# Mutating a minibinder against a ricin B lectin domain

A loop tyrosine, approached by two helices of the starting binder, was the landmark of the site studied here. The target was a ricin B lectin domain-containing protein from Basidiomycota, and the binder was a 66-residue minibinder. No affinity measurements lie behind this account: structures and outcomes alike were predictions.

Target sequence: MFSKLAIFALLAGLVAAADCEPTTTSPPPTTSTTPPPPPSGVALHPNTASTKCLDVQGAVFANGTPVQVYDCNGTGAQKWVINRGNGQVKVAGTNFCLDAGSSPADGTKMKIWQCYDGLAAQQWYWTGDNRIALTNQGFCLDNTGGSTSNGNPVQIWSCGTGNNNQVWTAVTPKRRAVRYSSSEE

Starting binder: QTAEERKELRKMFDEVVKALREGDPNAEERAKKLLRRMKKLGVSTSDKMFQDAKSALGLAKMQKSQ

Here is the predicted structure of the unmutated complex.
């Protein structure tokens, strides 16, 4: 029961917390806010640096926004939908994908771009050894120089056996903060 | 429609996206040409590539108005 939080299918009322077990009735007049469930996704740490995350710079979800390494902060800029095998790597809850550009080469800096099905710049293969390869092109997602300084750009580089700059550890986003002020909620 | 036609459409689409990334003022015309080609080949308007091509045209128009 415990480790099930790794990949969260969207299920309302899952184990998370409260047992609100209502039989829901359609018409209760809620004042309000039934916000949609937050987007799920995983954090991607460069190698073993568990305090750093693959990050959309400034949380600006727009075409061309750079992708970097930054302190993990639990925001949507650091939540990614990624599956083993071939596919897109999508910023959770958005229609933006990790994108290698139209002319990928060693050192090409990463960005996000609107997701387009079948676009080669957005097709990645998540390997069993935790590398994220641009499908059939010989490049891997690469933390430039292995630096964990905030703002360090992420790039692609020719895939190399044993290159730890190309290893990404996926984890479910963190423990939730305590319920806030237990007062009036 | 045929495998070769679909390969050509993929190539044309990739060129539209390249033009958009580079701010090429011809991106809008390339996207229009792609959509005309898709229509001529009978690509359904519900096809994902068709929808993506329309989205790309919209982006190209916005870039041009800047």
């Amino acid at each position: 029961m415990f480790s099930k939080l790794a990949i969260f299918a969207l299920l309302a009322g899952l184990v998370a917390a409260a047992d609100c077990e209502p039989t829901t009735t359609s018409p209760p007049p809620t004042t309000s806010t039934t916000p949609p469930p937050p987007p799920s996704g995983v954090a991607l740490h460069p190698n073993t640096a568990s305090t750093k995350c693959l990050d959309v710079q400034g949380a600006v979800f727009a075409n061309g926004t750079p992708v970097q390494v930054y302190d993990c902060n639990g925001t949507g800029a650091q939540k990614w939908v990624i599956n083993r095998g071939n596919g897109q790597v999508k910023v959770a809850g958005t229609n933006f994908c990790l994108d290698a550009g139209s002319s990928p080469a060693d050192g090409t800096k990463m960005k996000i771009w609107q997701c387009y099905d079948g676009l080669a710049a957005q097709q990645w293969y998540w390997t069993g050894d935790n590398r994220i390869a641009l499908t059939n092109q010989g490049f891997c997602l690469d933390n430039t120089g292995g630096s964990t300084s905030n703002g360090n750009p992420v790039q692609i580089w020719s895939c190399g056996t044993g290159n730890n700059n190309q290893v990404w550890t996926a984890v479910t986003p963190k423990r939730r903060a305590v319920r806030y002020s237990s007062s009036e909620e | 429609q045929t495998a070769e036609e679909r390969k050509e459409l993929r190539k044309m689409f990739d060129e539209v996206v390249k033009a958009l990334r580079e701010g090429d003022p011809n991106a809008e015309e390339r996207a229009k040409k792609l959509l005309r080609r898709m229509k001529k080949l009978g690509v359904s308007t519900s096809d994902k590539m068709f929808q993506d091509a329309k989205s790309a045209l919209g982006l190209a128009k916005m870039q041009k108005s800047q």

That tyrosine, target Y116, met binder F13 and V17 from helix 1 and D52 from helix 3. Binder R10, K48 and D52 contacted target D117, while binder K18 lay against target S102 and binder R21 formed a salt bridge with target D99.

## 1. L59F

With L59F, the predicted affinity for the target rose above that of the starting design. The leucine, on helix 3, had only grazed target N63, W113 and Q114. The phenylalanine rested against N63, and binder A56 gained contact with target Y116. The larger ring probably filled loose space at the interface. This mutant became the current lead.

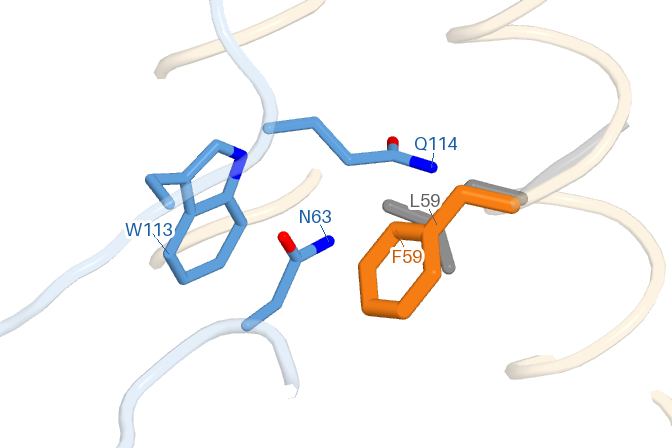
L59F near target N63, W113 and Q114, with the old side chain in gray, the new one in orange and target residues in blue. The close-ups each come from a single predicted structure, whose polar contacts are dashed; the description keeps to bonds found in a majority of the models.

## 2. R10I, V17L and S55V

Following R10I, V17L and S55V, the binder was expected to bind far less tightly than the current lead. Binder R10 had hydrogen-bonded to the backbone of target D117 and G118, V17 had leaned on target Y116 and L119, and S55 had brushed target Q114 and Y116. The mutant could not be placed reliably. Isoleucine cannot make arginine's side-chain hydrogen bonds, but any of the mutations could have contributed.

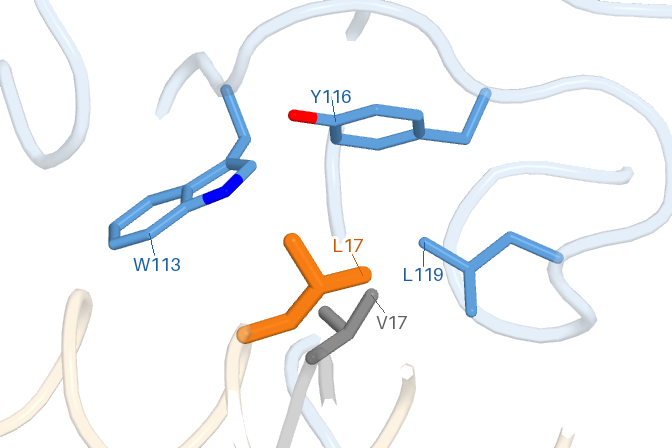
V17L beside target W113, Y116 and L119.

## 3. R10F

R10F was evaluated alone and predicted to bind much more weakly than the current lead. No dependable model of the complex emerged. The backbone of target D117 and G118 offers carbonyl oxygens, and a phenyl ring has no donor for them, which may explain the loss.

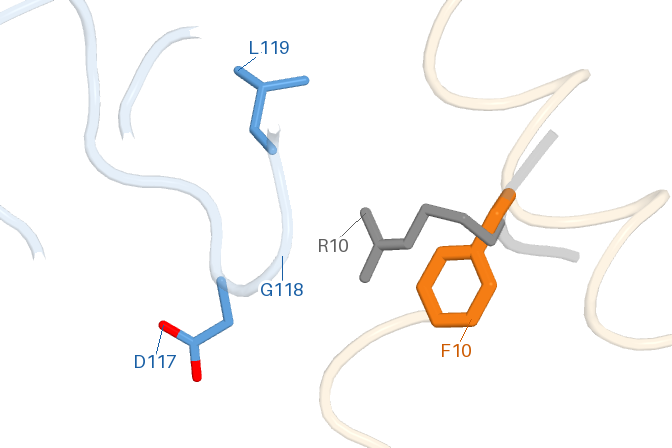
R10F beside target D117, G118 and L119.

## 4. R10Y, F13L and F59N

With R10Y, F13L and F59N, computed affinity fell sharply. Binder Y10 lay against target D117 and G118 without arginine's hydrogen bonds, and L13 still met target Y116. Binder N59 traded packing against target N63 for hydrogen bonds to Q114 and Y116. Elsewhere, binder D14 reached target L119 and binder V17 reached target W113. These additions apparently did not offset what was lost, though the cost could not be assigned to one mutation.

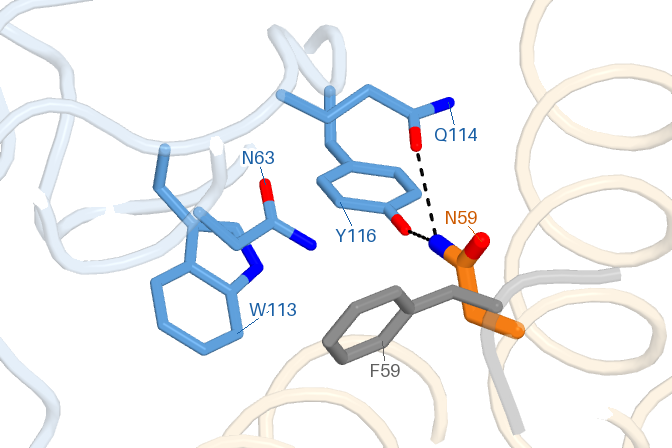
F59N among target N63, W113, Q114 and Y116.

## 5. R10K

Following R10K, the binder was predicted to hold the target far less tightly, and its position was uncertain. Lysine kept the positive charge, so charge alone seemed insufficient. Like the other replacements at binder position 10, it lacked the broad guanidinium group that may let arginine bridge the backbone of target D117 and G118.

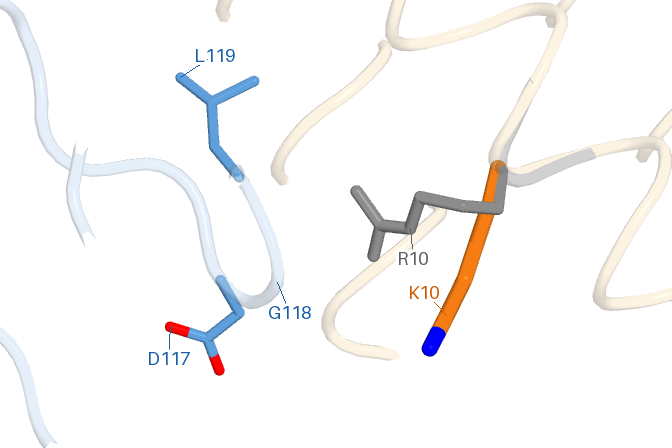
R10K laid onto the earlier design's pose, with target D117, G118 and L119.

## 6. F13Y, K18A and R21I

The mutant combining F13Y, K18A and R21I was modelled as binding much more weakly than the current lead, with no trustworthy placement. These helix 1 mutations added a hydroxyl near target Y116, shortened a side chain touching target S102, and removed the salt bridge to target D99 and the hydrogen bond to S102. Their effects could not be separated.

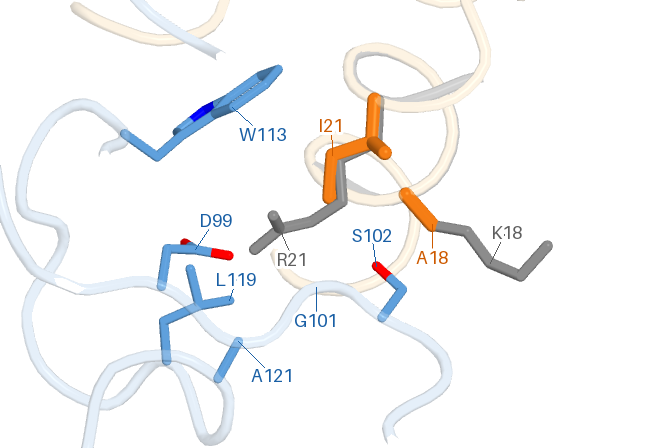
R21I and K18A laid onto the earlier design's pose, with target D99, G101, S102, W113, L119 and A121.

## 7. E4A, R21Y and D52E

With E4A, R21Y and D52E, predicted affinity rose greatly. Binder R21 had paired with target D99 but sat near the similarly charged target K111. Y21 hydrogen-bonded to D99 and fitted against target G101, S102, K111, W113 and A121, plausibly keeping a polar anchor while relieving repulsion.

Binder E52 kept the aspartate's contacts with target Y116 and the D117 backbone, and binder position 4 had no lasting contact before or after. This mutant alone could not apportion the credit. All three mutations were carried forward in the current lead.

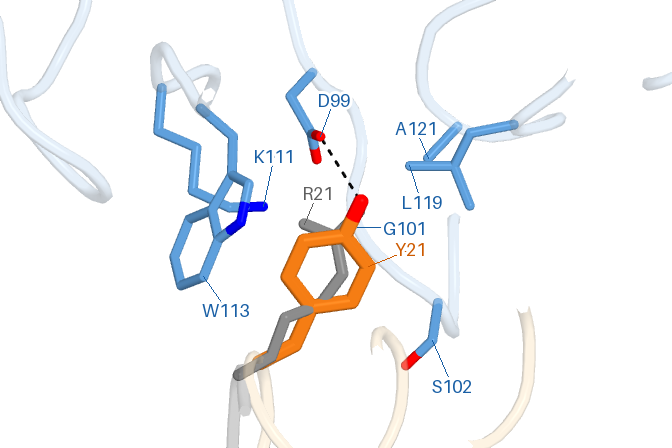
R21Y among target D99, G101, S102, K111, W113, L119 and A121.

## 8. L20V, Y21F and E52Q

Following L20V, Y21F and E52Q, binding was expected to be far looser than for the current lead. Binder L20 had only skimmed target W113, whereas Y21 had hydrogen-bonded to target D99 and E52 to the backbone of target D117. The mutant lacked both the hydroxyl and the negative charge, and no reliable structure showed which change mattered.

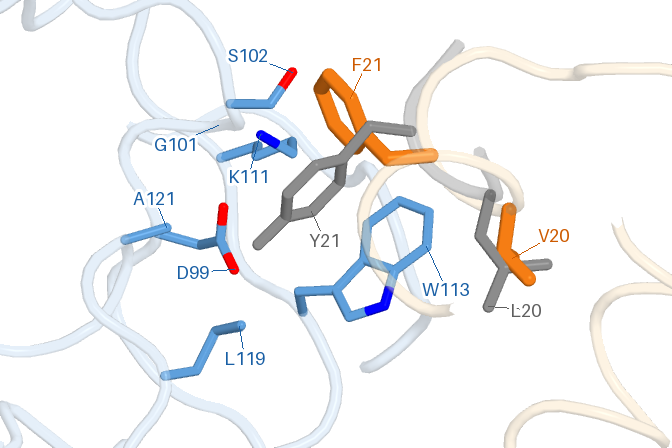
Y21F and L20V laid onto the earlier design's pose, with target residues including D99, K111 and W113.

## 9. Y21F

Evaluated by itself, Y21F gave much weaker predicted binding than the current lead. Removing just the hydroxyl left the binder without a settled position. This suggested that the hydrogen bond to target D99 was important and that the ring alone was not enough.

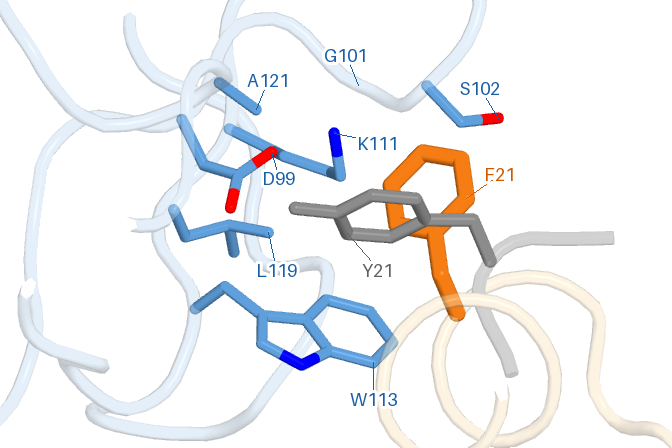
Y21F among target D99, G101, S102, K111, W113, L119 and A121.

## 10. D14W

With D14W, modelled affinity dropped steeply. The aspartate, on helix 1, had hardly reached target L119, while tryptophan pressed against both S102 and L119. The added contacts did not explain the decline.

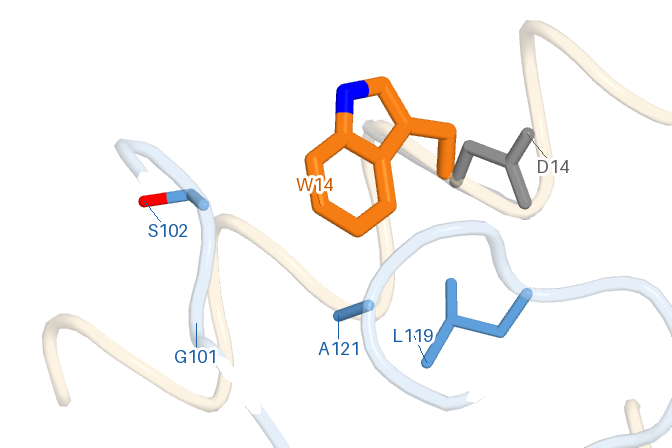
D14W near target G101, S102, L119 and A121.

## 11. Y21F, E52L and A56F

Following Y21F, E52L and A56F, the binder was predicted to bind far less tightly and could not be positioned with confidence. It lost the groups suited to hydrogen bonding with target D99 and D117 and gained bulk beside target Y116. Because Y21F alone had caused a large predicted loss, little could be concluded about the other two mutations.

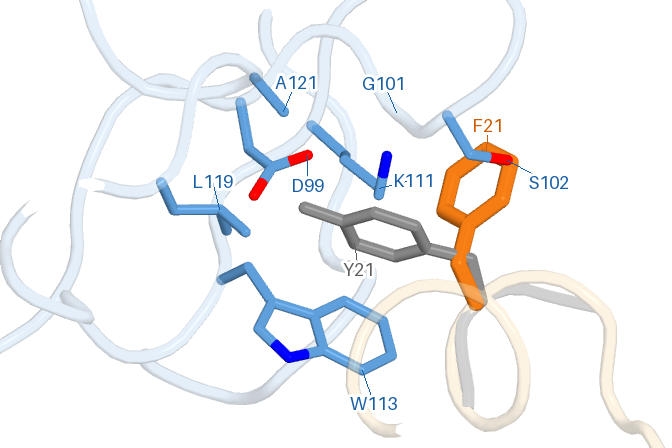
Y21F laid onto the earlier design's pose, with target residues including D99, S102 and W113.

## 12. Y21R

The reversion Y21R was computed to bind much more weakly than the current lead. No convincing complex resulted, although arginine had paired with target D99 in earlier designs. Since binder A4 and E52 remained, this isolated the tyrosine as necessary for the gain in mutant 7. A neutral donor probably suited the neighbourhood of target K111 better than a cation did.

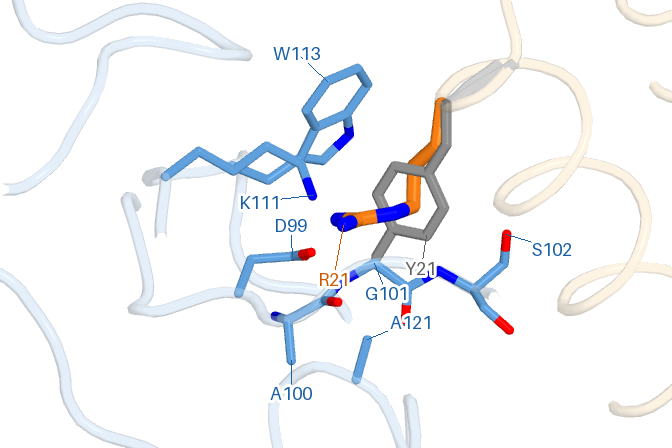
Y21R laid onto the earlier design's pose, with target D99, A100, G101, S102, K111, W113 and A121.

## 13. A56M

With A56M, predicted affinity increased. The small alanine on helix 3 had made only glancing contact with target Y116 in the current lead. Methionine settled against that tyrosine, its long, flexible side chain presumably closing a gap. The mutation joined the current lead.

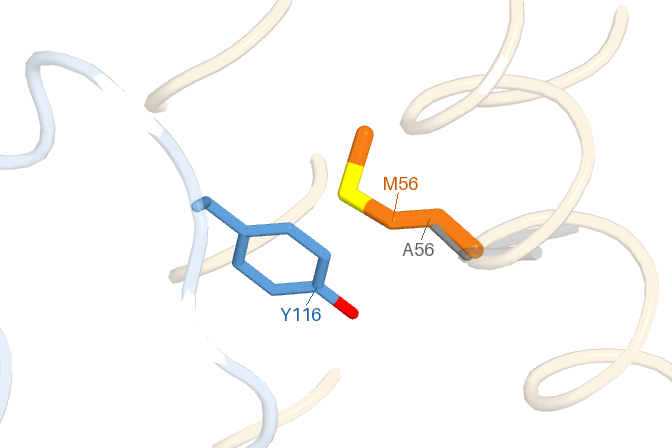
A56M beside target Y116.

## 14. K18R

Following K18R, the binder was expected to bind about as tightly as the current lead. Both long, basic side chains lay against target S102 from helix 1, and arginine added no new interaction. Lysine was retained.

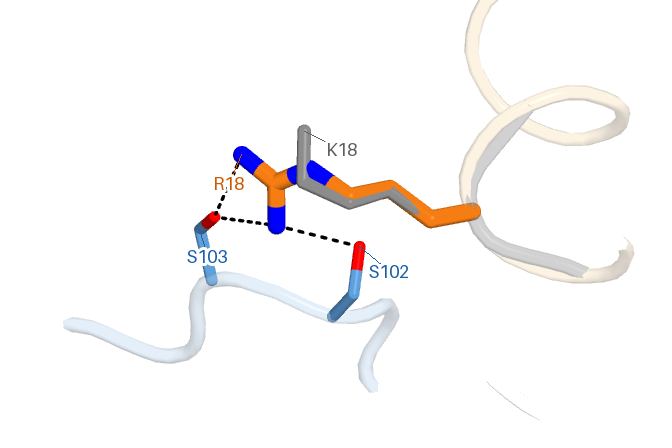
K18R near target S102 and S103, with the old binder laid onto the new pose.

## 15. M56I

On evaluation, M56I was predicted to bind much more weakly than the current lead. Isoleucine still met target Y116, so the contacts alone did not account for the loss. Its shorter, β-branched shape may have fitted the ring or the helix less well. Methionine stayed.

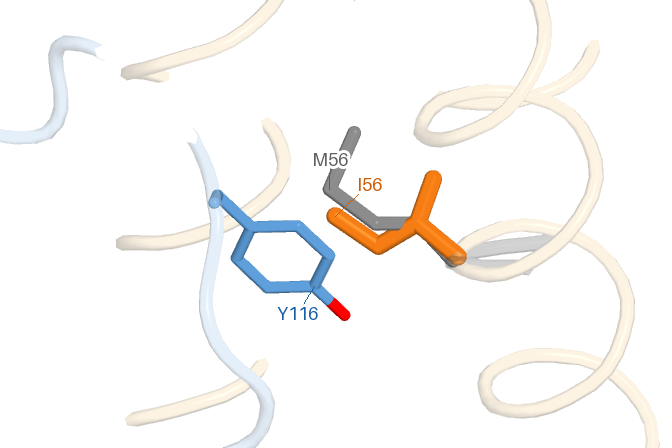
M56I beside target Y116, with the old binder laid onto the new pose.

## The final design and what the target wanted

The best design overall was mutant 13, carrying E4A, R21Y, D52E, A56M and L59F. Its predicted binding was far stronger than that of the starting design, and its interface was modelled with confidence.

Final binder: QTAAERKELRKMFDEVVKALYEGDPNAEERAKKLLRRMKKLGVSTSDKMFQEAKSMLGFAKMQKSQ

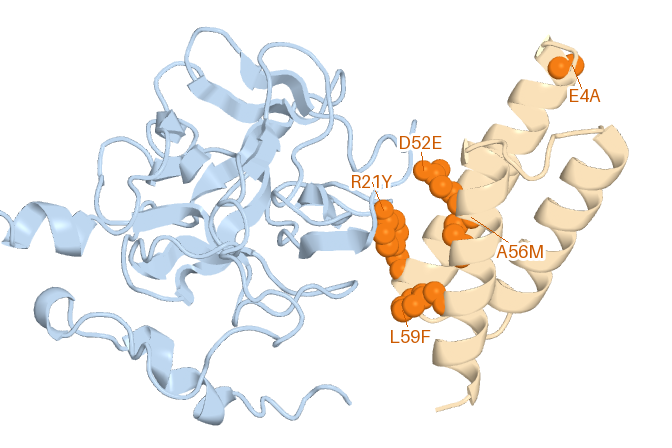
The whole final complex, with the target in pale blue, the binder in pale orange and side chains that differ from the start as orange spheres.

The predictions favored two polar anchors on binder helix 1: arginine at position 10 for the target backbone around D117, and tyrosine at position 21, with its hydroxyl on target D99 and its ring against K111 and W113. On helix 3, they favored flexible methionine at position 56 against target Y116, and aromatic phenylalanine at position 59 against target N63 and W113. Binder F13, V17 and E52 completed the packing around target Y116, and binder K48 formed a salt bridge with target D117, though none of these was tested alone. Binder position 18 accepted lysine or arginine.

The changes to avoid, by these predictions, were replacing binder R10 even with lysine, removing the Y21 hydroxyl, and placing tryptophan at position 14 or isoleucine at position 56.